The target was a Rieske domain-containing protein from the Bacteroidota/Chlorobiota group.

Target sequence: MSDFFHFPKKKINGTEYWEILDRDKLSEKKGVRVVLGDDFEYQIAVFLVNGKTYAVSNICPHRHQEKIFEGFIRENDKVMCPLHGWTYFLATGENTNPNQGVGSIQTFNLIELEGKIYLEKPEIKIPKWRNI

Starting antibody Fv, numbered sequentially along each chain: VH: DVQLQESGPSLVKPSQTLSLTCSVTGDSISEEEWSWIRKFPGNRLEYMGYVDMDGNAEYNPSLKSRISITRDTSKNQYYLDLNSVTTEDTATYYCANDLLAYWGQGTLVTVSA VL: DIVLTQSPATLSVTPGNSVSLSCRASQSVGQHLHWYQQKSHESPRLLIKYVRTRISGIPSRFRGRGRGTRFRLSINSVETEDFGMYFCQQSGETIDTFGGGTKLEIK

Structure prediction before any mutation:
């Protein structure tokens, strides 16, 4: 059974965080793909935008392609998937056109400590009809 | 749980349009992508196309001139229209969700004079 | 279109023995390769998504592996309920395609 990979861990106020990335691997508006485990859905895209870091699922809800890390940052608050142009707010994961159904993208919490990026222990959400 | 059910005619004459309905229960079709697949005699499966969350469709290039996949979110249904059928379109037609994890029971459509 | 070639077309096996089914893609599909079982008079059943991830309820004797253009489905200690057709399917950047299938039958 696939599980998450083992990461160096930190506990902060009872919350477990995983050390996933050196801060110096991030460049402004350039996504970094981080694989969290063997399950295809266990991957995130990390962005640095105006000094703030964001983590979202690397899998675009539209057609489920693992391309969000190659996405284009728009207006300093959105990422656009490079394949079909579907665009999501980095802070909330909401699709920028909510009238078309939803396809929102999961977001995750990061902290930066001592030159490292830590990910709050994630719970990867899978739509009900795919989680048989 | 999500369930899918195909409905439509079991016999269609050559040159006519084959029209099928997929009725979805257990979730809203506006939140996912929905596919049509067919299985020919001889156990060959063909992916026909899908309709996405925006209501836009993409089709198998071999069918693009004859196929239309549409949806009606108020009825929670999506549709297959295949124009100008021939006996080679005789197949069992399935509707299925994203990733093809949930399938309908399939409906056999025979194209015969 | 990405062509998926499955081999062998038919595989005869005595229950209790193990088998390996092959799927080769004409170009890379990354991890977008999935496996289905279809028994007579039933709809296809998704067994494994994204190369190696078993769907809930699929026995651990089913294992997927591979990358890029070459993939395999292994069934360890085949049971009588495992006989039927097996298909691979890709959902890469192009329109989805299926392999021609492997019939798993009792020897």
């Amino acid at each position: 059974m696939s599980d998450f990979f083992h990461f160096p861990k930190k506990k902060i106020n009872g919350t477990e965080y995983w050390e996933i990335l050196d801060r110096d691997k991030l460049s402004e508006k350039k996504g970094v793909r981080v694989v969290l485990g063997d399950d295809f859905e266990y991957q995130i895209a990390v962005f640095l935008v105006n000094g703030k870091t964001y983590a979202v699922s690397n899998i675009c809800p539209h057609r489920h392609q693992e391309k969000i890390f190659e996405g284009f940052i728009r207006e300093n608050d959105k990422v656009m998937c490079p394949l079909h142009g579907w665009t999501y707010f980095l802070a909330t994961g909401e699709n920028t056109n909510p009238n078309q159904g939803v396809g929102s993208i999961q977001t995750f919490n990061l902290i930066e400590l001592e030159g490292k990026i830590y990910l709050e222990k994630p719970e990867i959400k899978i739509p009900k009809w795919r989680n048989i | 749980d999500v369930q899918l059910q195909e409905s439509g005619p079991s016999l269609v004459k050559p040159s006519q349009t084959l029209s099928l309905t997929c009725s979805v229960t257990g979730d809203s079709i506006s939140e996912e992508e929905w596919s049509w697949i067919r299985k020919f005699p001889g156990n060959r499966l063909e992916y026909m196309g899908y309709v996405d969350m925006d209501g836009n469709a993409e089709y198998n290039p071999s069918l693009k001139s004859r196929i239309s996949i549409t949806r009606d979110t108020s009825k929670n249904q999506y549709y297959l229209d295949l124009n100008s059928v021939t006996t080679e379109d005789t197949a069992t037609y399935y509707c299925a969700n994203d990733l093809l994890a949930y399938w309908g029971q399939g409906t056999l459509v025979t194209v015969s004079a | 279109d990405i062509v998926l070639t499955q081999s062998p077309a038919t595989l005869s096996v005595t229950p209790g023995n193990s088998v390996s089914l092959s799927c080769r893609a004409s170009q890379s599909v990354g991890q977008h390769l999935h496996w289905y079982q279809q028994k007579s008079h039933e709809s296809p059943r998704l067994l494994i998504k994204y190369v190696r991830t078993r769907i809930s309820g699929i026995p651990s004797r089913f294992r997927g592996r591979g990358r890029g253009t070459r993939f395999r489905l292994s069934i360890n200690s085949v049971e009588t309920e495992d006989f039927g057709m097996y298909f691979c399917q890709q959902s890469g950047e192009t329109i989805d395609t299926f392999g021609g299938g492997t019939k798993l039958e009792i020897k």

All structures and outcomes were computed predictions, and none was measured in an assay.

## Candidate 1

Heavy-chain Y50W was evaluated first, and the resulting binder was predicted to be looser than the parent, the best design so far. In CDR-H2, Y50 had packed against target R63. Tryptophan gave no reliable model of the complex, perhaps because this site suited tyrosine's particular shape.

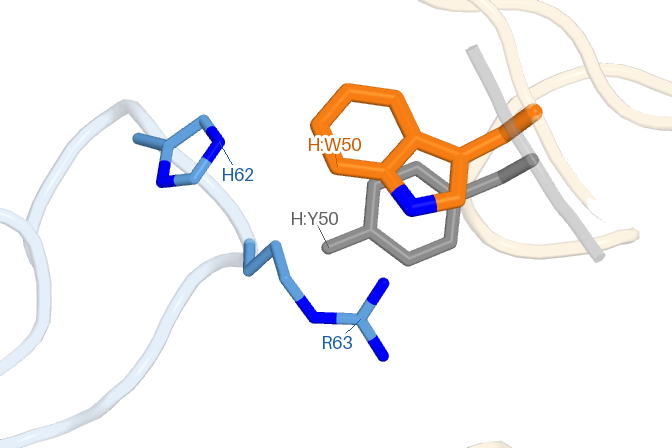
Heavy-chain Y50W beside target H62 and R63, with the old side chain gray, the new one orange and target residues blue. Each close-up shows one of several predicted models, with close polar atoms joined by dashes; the description keeps to bonds found in a majority of the models.

## Candidate 2

With light-chain K49R and D96A applied, predicted binding weakened sharply. Framework K49 had formed a salt bridge with target E41 while lying near the like-charged R130, and CDR-L3 D96 had paired with target R63. Alanine removed that countercharge, a plausible cost, but the complex was too uncertain to assign blame.

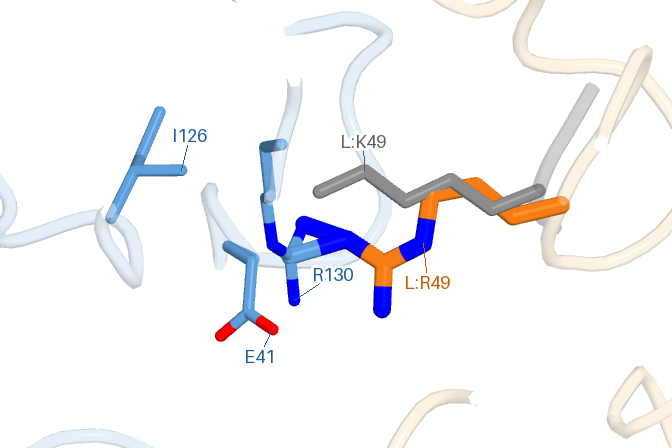
Light-chain K49R with target E41, I126 and R130.

## Candidate 3

Modelled with the target, the heavy-chain E33Y and Y102H variant appeared a much weaker binder. CDR-H1 E33 had hydrogen-bonded to target H62 and formed a salt bridge with R63, while CDR-H3 Y102 had packed against target W129 and I132. No dependable binding mode emerged, possibly because another acid beside R63 had been removed.

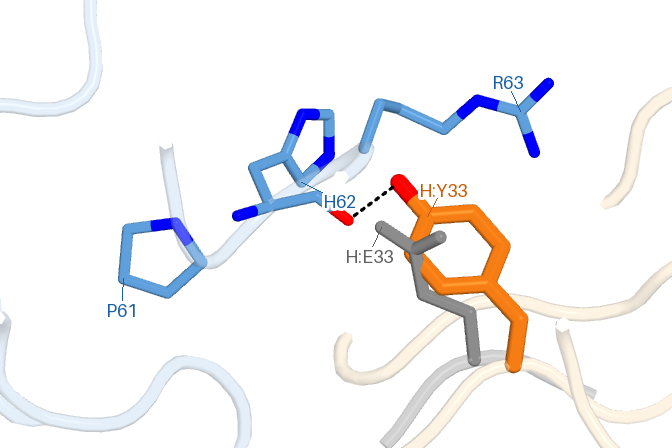
Heavy-chain E33Y with target P61, H62 and R63.

## Candidate 4

Set against the parent, heavy-chain E58Y with light-chain E93Q gave far inferior predicted binding. CDR-H2 E58 had only grazed target H84, whereas CDR-L3 E93 had formed a salt bridge with target K67. Neutral glutamine could not keep that pairing, although the unreliable model left either replacement a possible cause.

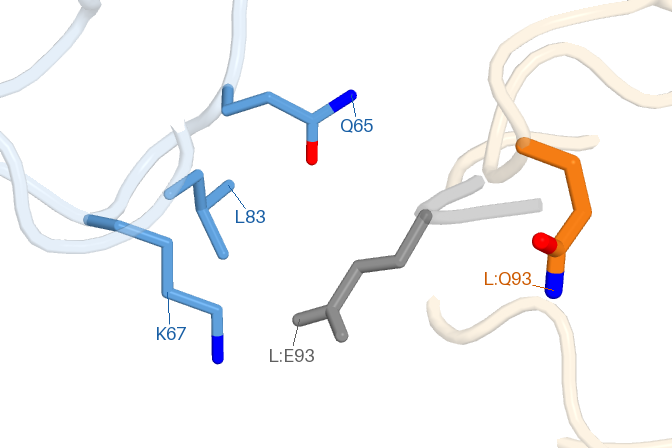
Light-chain E93Q with target Q65, K67 and L83.

## Candidate 5

The heavy-chain L99Q variant was predicted to bind far better and became the parent. In CDR-H3, leucine had rested against target R130, whereas glutamine lay against H64 and W129. Heavy-chain A101 and light-chain L46 also gained contact with target I132. The polar amide may have suited the histidine's surroundings and let the target's C-terminal segment settle more closely.

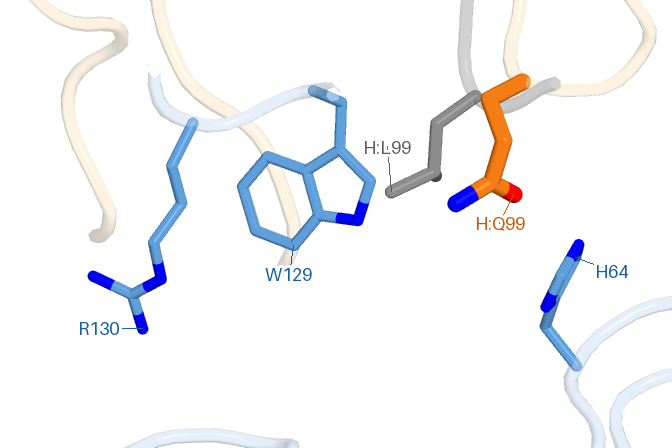
Heavy-chain L99Q with target H64, W129 and R130.

## Candidate 6

Heavy-chain Y50N with light-chain H32F was a large predicted loss for binding. Y50 had packed against target R63, and CDR-L1 H32 had contacted target F40 and Q65 and hydrogen-bonded to E66. The antibody could no longer be placed with confidence. Asparagine lacked the ring and phenylalanine the hydrogen-bonding group, so either could have been responsible.

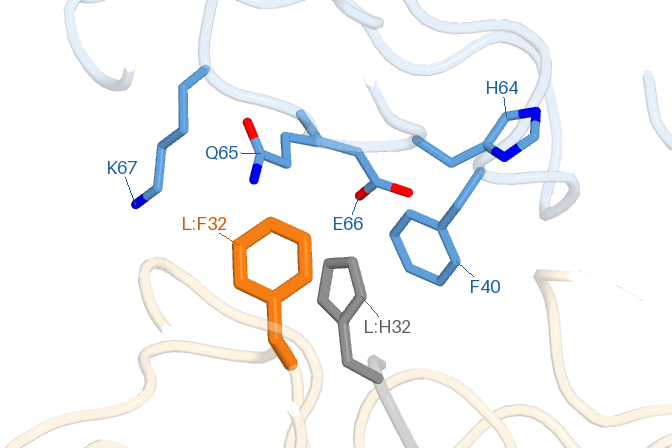
Light-chain H32F with target F40, Q65 and E66.

## Candidate 7

Heavy-chain S30Y and M53Q together yielded a binder predicted to be tighter, and both were carried forward. In CDR-H1, tyrosine packed against target G101, which serine had hardly reached. In CDR-H2, glutamine kept methionine's contact with target W86 but lost that with target V102. Heavy-chain E32 gained a salt bridge to target K128. A ring covering the exposed glycine backbone may have helped, but neither replacement was tested alone.

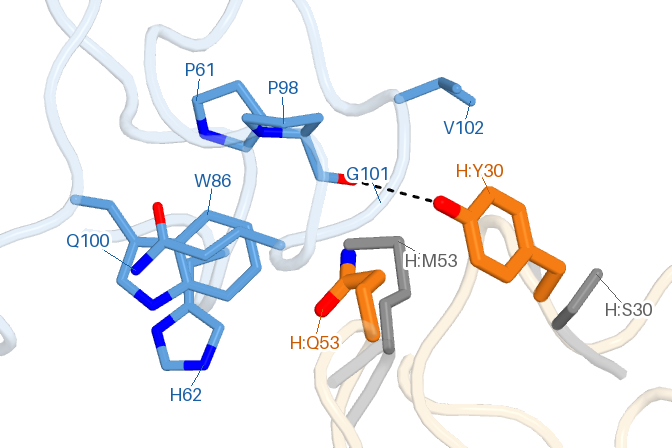
Heavy-chain M53Q and S30Y with target W86, G101 and V102.

## Candidate 8

When light-chain Y50R was introduced, the computed association weakened greatly. In CDR-L2, Y50 had packed against target F40 and W129. Arginine yielded no trustworthy complex, suggesting that a flexible cation was a poor substitute for tyrosine between these aromatic residues.

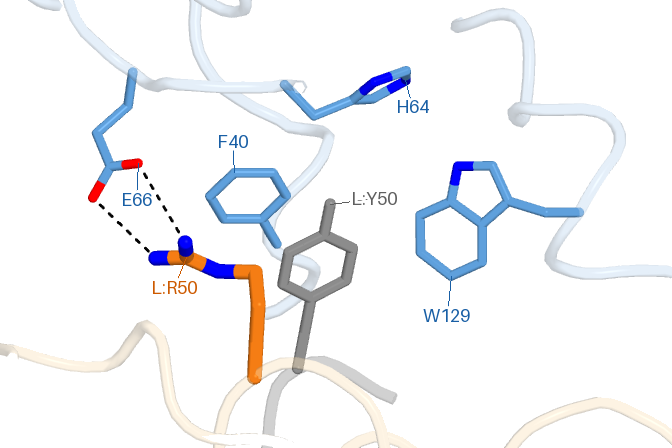
Light-chain Y50R with target F40, H64, E66 and W129.

## Candidate 9

The heavy-chain D54A and Y102V variant appeared a stronger binder in the model and became the parent. CDR-H2 A54 contacted target W86 as well as Q100, which aspartate had already reached, and valine preserved tyrosine's packing against target I132. Heavy-chain E33 gained a hydrogen bond to the target R63 backbone but stopped packing against H62, and light-chain S56 lost target N131. Small nonpolar side chains plausibly suited W86 and I132, though their contributions were not separated.

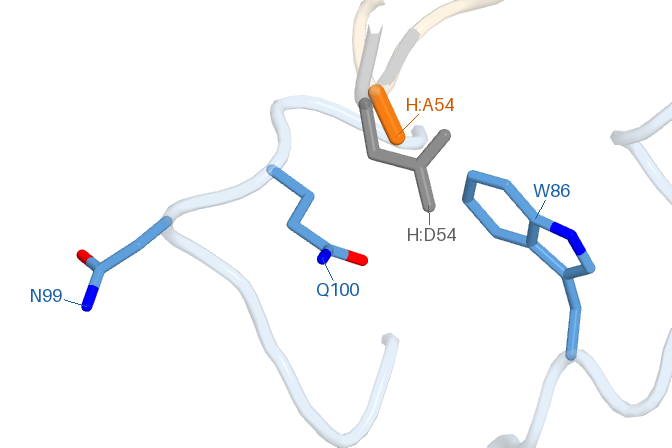
Heavy-chain D54A with target W86, N99 and Q100.

## Candidate 10

Compared with the parent, heavy-chain E31S with light-chain Y50W was predicted to bind far less well. CDR-H1 E31 had made no stable contact, and serine only brushed target G101. Tryptophan retained packing against target F40 and W129, but light-chain H32 and T53 lost those respective partners, and the bridge from heavy-chain E32 to target K128 disappeared. Despite new contacts elsewhere, the larger ring may have disturbed its neighbours.

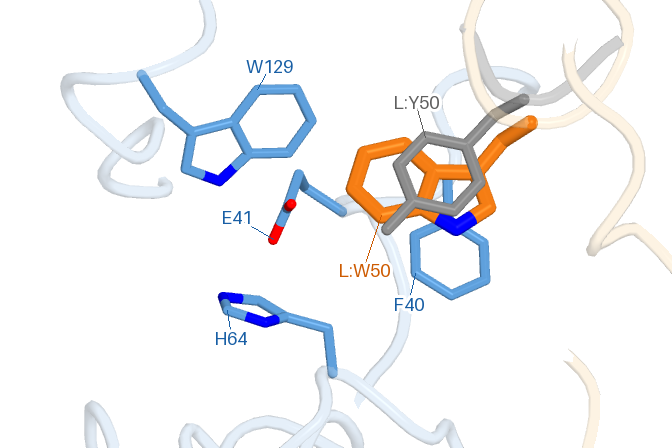
Light-chain Y50W with target F40, E41, H64 and W129.

## Candidate 11

The heavy-chain Y30R and light-chain I55E variant was dropped, with much poorer predicted binding. Arginine lost tyrosine's contact with target G101. CDR-L2 I55 had packed against target W129 and I132, whereas glutamate scarcely reached I132, and light-chain K49 and T53 also lost W129. Charge probably suited this hydrophobic patch poorly, although both replacements removed packing.

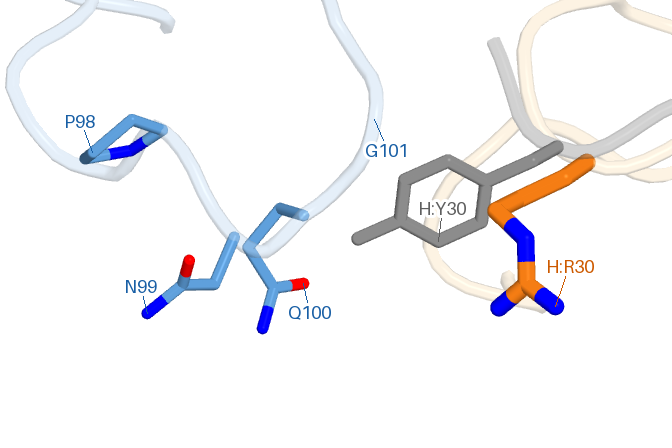
Heavy-chain Y30R with target P98, Q100 and G101.

## Candidate 12

Heavy-chain V102Y with light-chain D96L was a major computed loss for binding. The restored tyrosine packed against target I132, as valine had. Leucine gave up the salt bridge to target R63, and neighbouring light-chain G92 and E93 lost their bonds to target Q65 and K67. Since earlier parents had tolerated Y102, removal of the acid was the likelier cause, consistent with candidate 2.

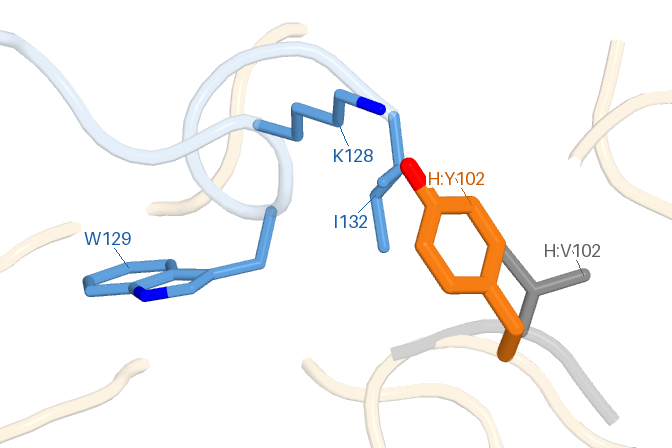
Heavy-chain V102Y with target K128, W129 and I132.

## Candidate 13

Heavy-chain Y50I and light-chain T53V produced a binder predicted to be much looser than the parent. Isoleucine still packed against target R63, while CDR-L2 position 53 shifted from target W129 to R130. Heavy-chain E58 gained bonds to target R63 and H84, but heavy-chain D27 and E32 lost their bridges to target K128, and E33 lost its bond to the R63 backbone. Either replacement might have shifted the fit.

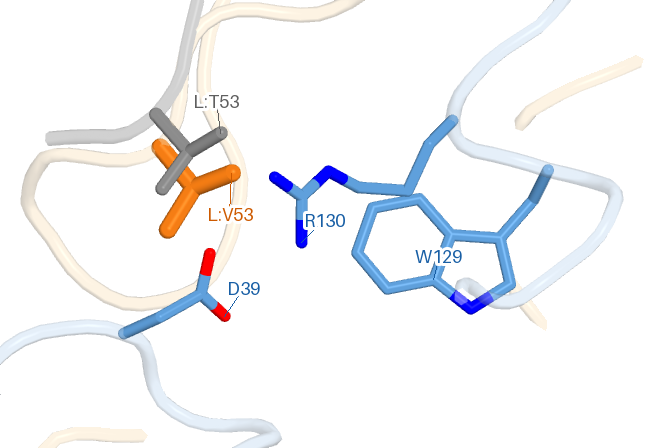
Light-chain T53V with target D39, W129 and R130.

## Candidate 14

On applying light-chain Y50F, modelled binding fell steeply. Phenylalanine packed against target F40 and W129 just as tyrosine had, and heavy-chain Q53 gained target G101, so the contacts did not explain the result. A role for the hydroxyl, absent from arginine and tryptophan too, remained only an inference.

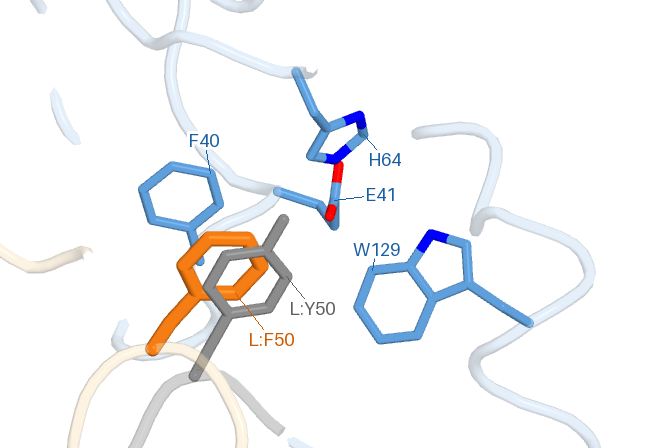
Light-chain Y50F with target F40, E41, H64 and W129.

## Candidate 15

In the modelled complex, the heavy-chain D52G variant appeared a weaker binder. CDR-H2 D52 had packed against and hydrogen-bonded to target H62, whereas glycine made no lasting contact. Heavy-chain A54 also lost target W86, and light-chain S56 lost its backbone bond to target R130. The aspartate probably helped anchor its loop.

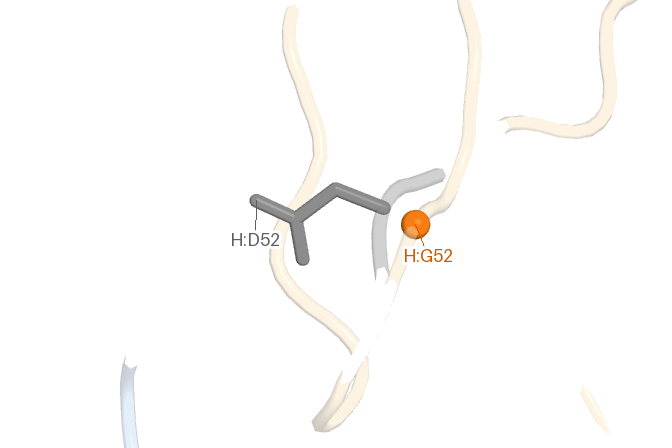
Heavy-chain D52G, with the old binder overlaid on the new pose and no target residue close enough to draw.

## Candidate 16

Against the parent, light-chain H32Y with E93D showed far inferior predicted binding. Tyrosine kept target F40 but lost Q65, and hydrogen-bonded to the backbone of E66. Aspartate lost glutamate's salt bridge to target K67 and its packing against L83, presumably because it was too short. Heavy-chain D98 replaced E33 as a salt-bridge partner of target R63 and lost its hydrogen bond to H64. The two replacements' effects could not be separated.

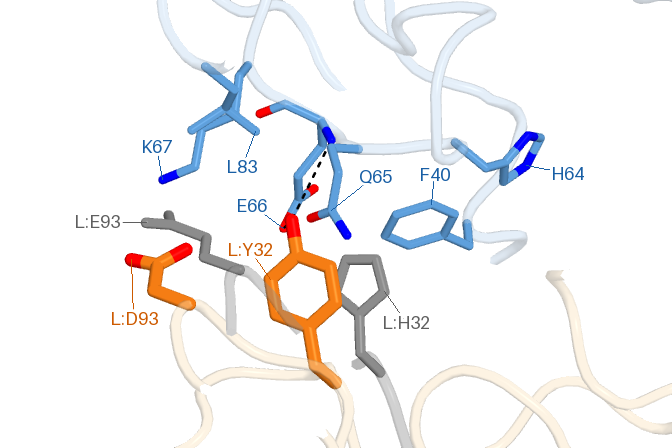
Light-chain H32Y and E93D with target F40, Q65, E66, K67 and L83.

## What the predictions favored

Candidate 9 was the best design, with a confidently modelled interface and far better predicted binding than the start. It carried heavy-chain S30Y, M53Q, D54A, L99Q and Y102V.

Final sequence: VH: DVQLQESGPSLVKPSQTLSLTCSVTGDSIYEEEWSWIRKFPGNRLEYMGYVDQAGNAEYNPSLKSRISITRDTSKNQYYLDLNSVTTEDTATYYCANDQLAVWGQGTLVTVSA VL: DIVLTQSPATLSVTPGNSVSLSCRASQSVGQHLHWYQQKSHESPRLLIKYVRTRISGIPSRFRGRGRGTRFRLSINSVETEDFGMYFCQQSGETIDTFGGGTKLEIK

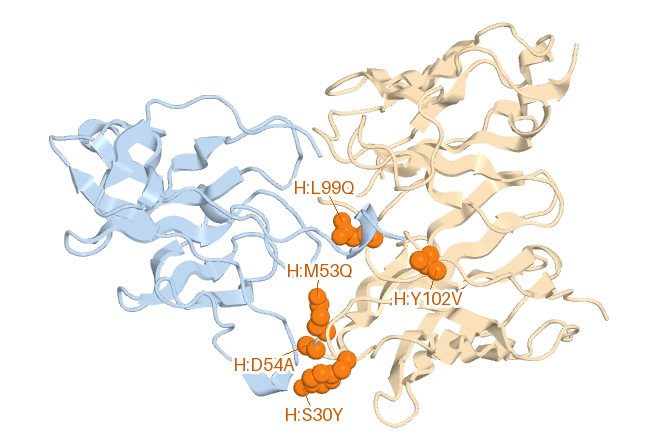
The final complex, with the target pale blue, the binder pale orange and side chains differing from the start as orange spheres.

The predictions favored acidic and polar partners for the target loop from H62 to K67. Heavy-chain E33 and light-chain D96 paired with R63, against which heavy-chain Y50 packed. Heavy-chain D52 and D98 hydrogen-bonded to H62 and H64, and light-chain H32 to E66, while light-chain E93 reached K67. Glutamine at heavy-chain 99, beside H64, gave the only gain traced to a single replacement.

Elsewhere, the models favored aromatic or nonpolar packing: light-chain Y50 against target F40 and W129, and light-chain I55 and heavy-chain V102 against target I132. On the evidence of paired replacements, heavy-chain Y30 suited target G101, and heavy-chain Q53 and A54 suited target W86. Heavy-chain D27 and E32 supplied countercharges for target K128.

The predictions argued against replacing Y50 in either chain or removing heavy-chain D52. Less directly, they disfavored neutralizing the acids facing target R63 and K67, shortening light-chain E93, replacing light-chain H32 with a larger ring, and placing a charge at light-chain 55.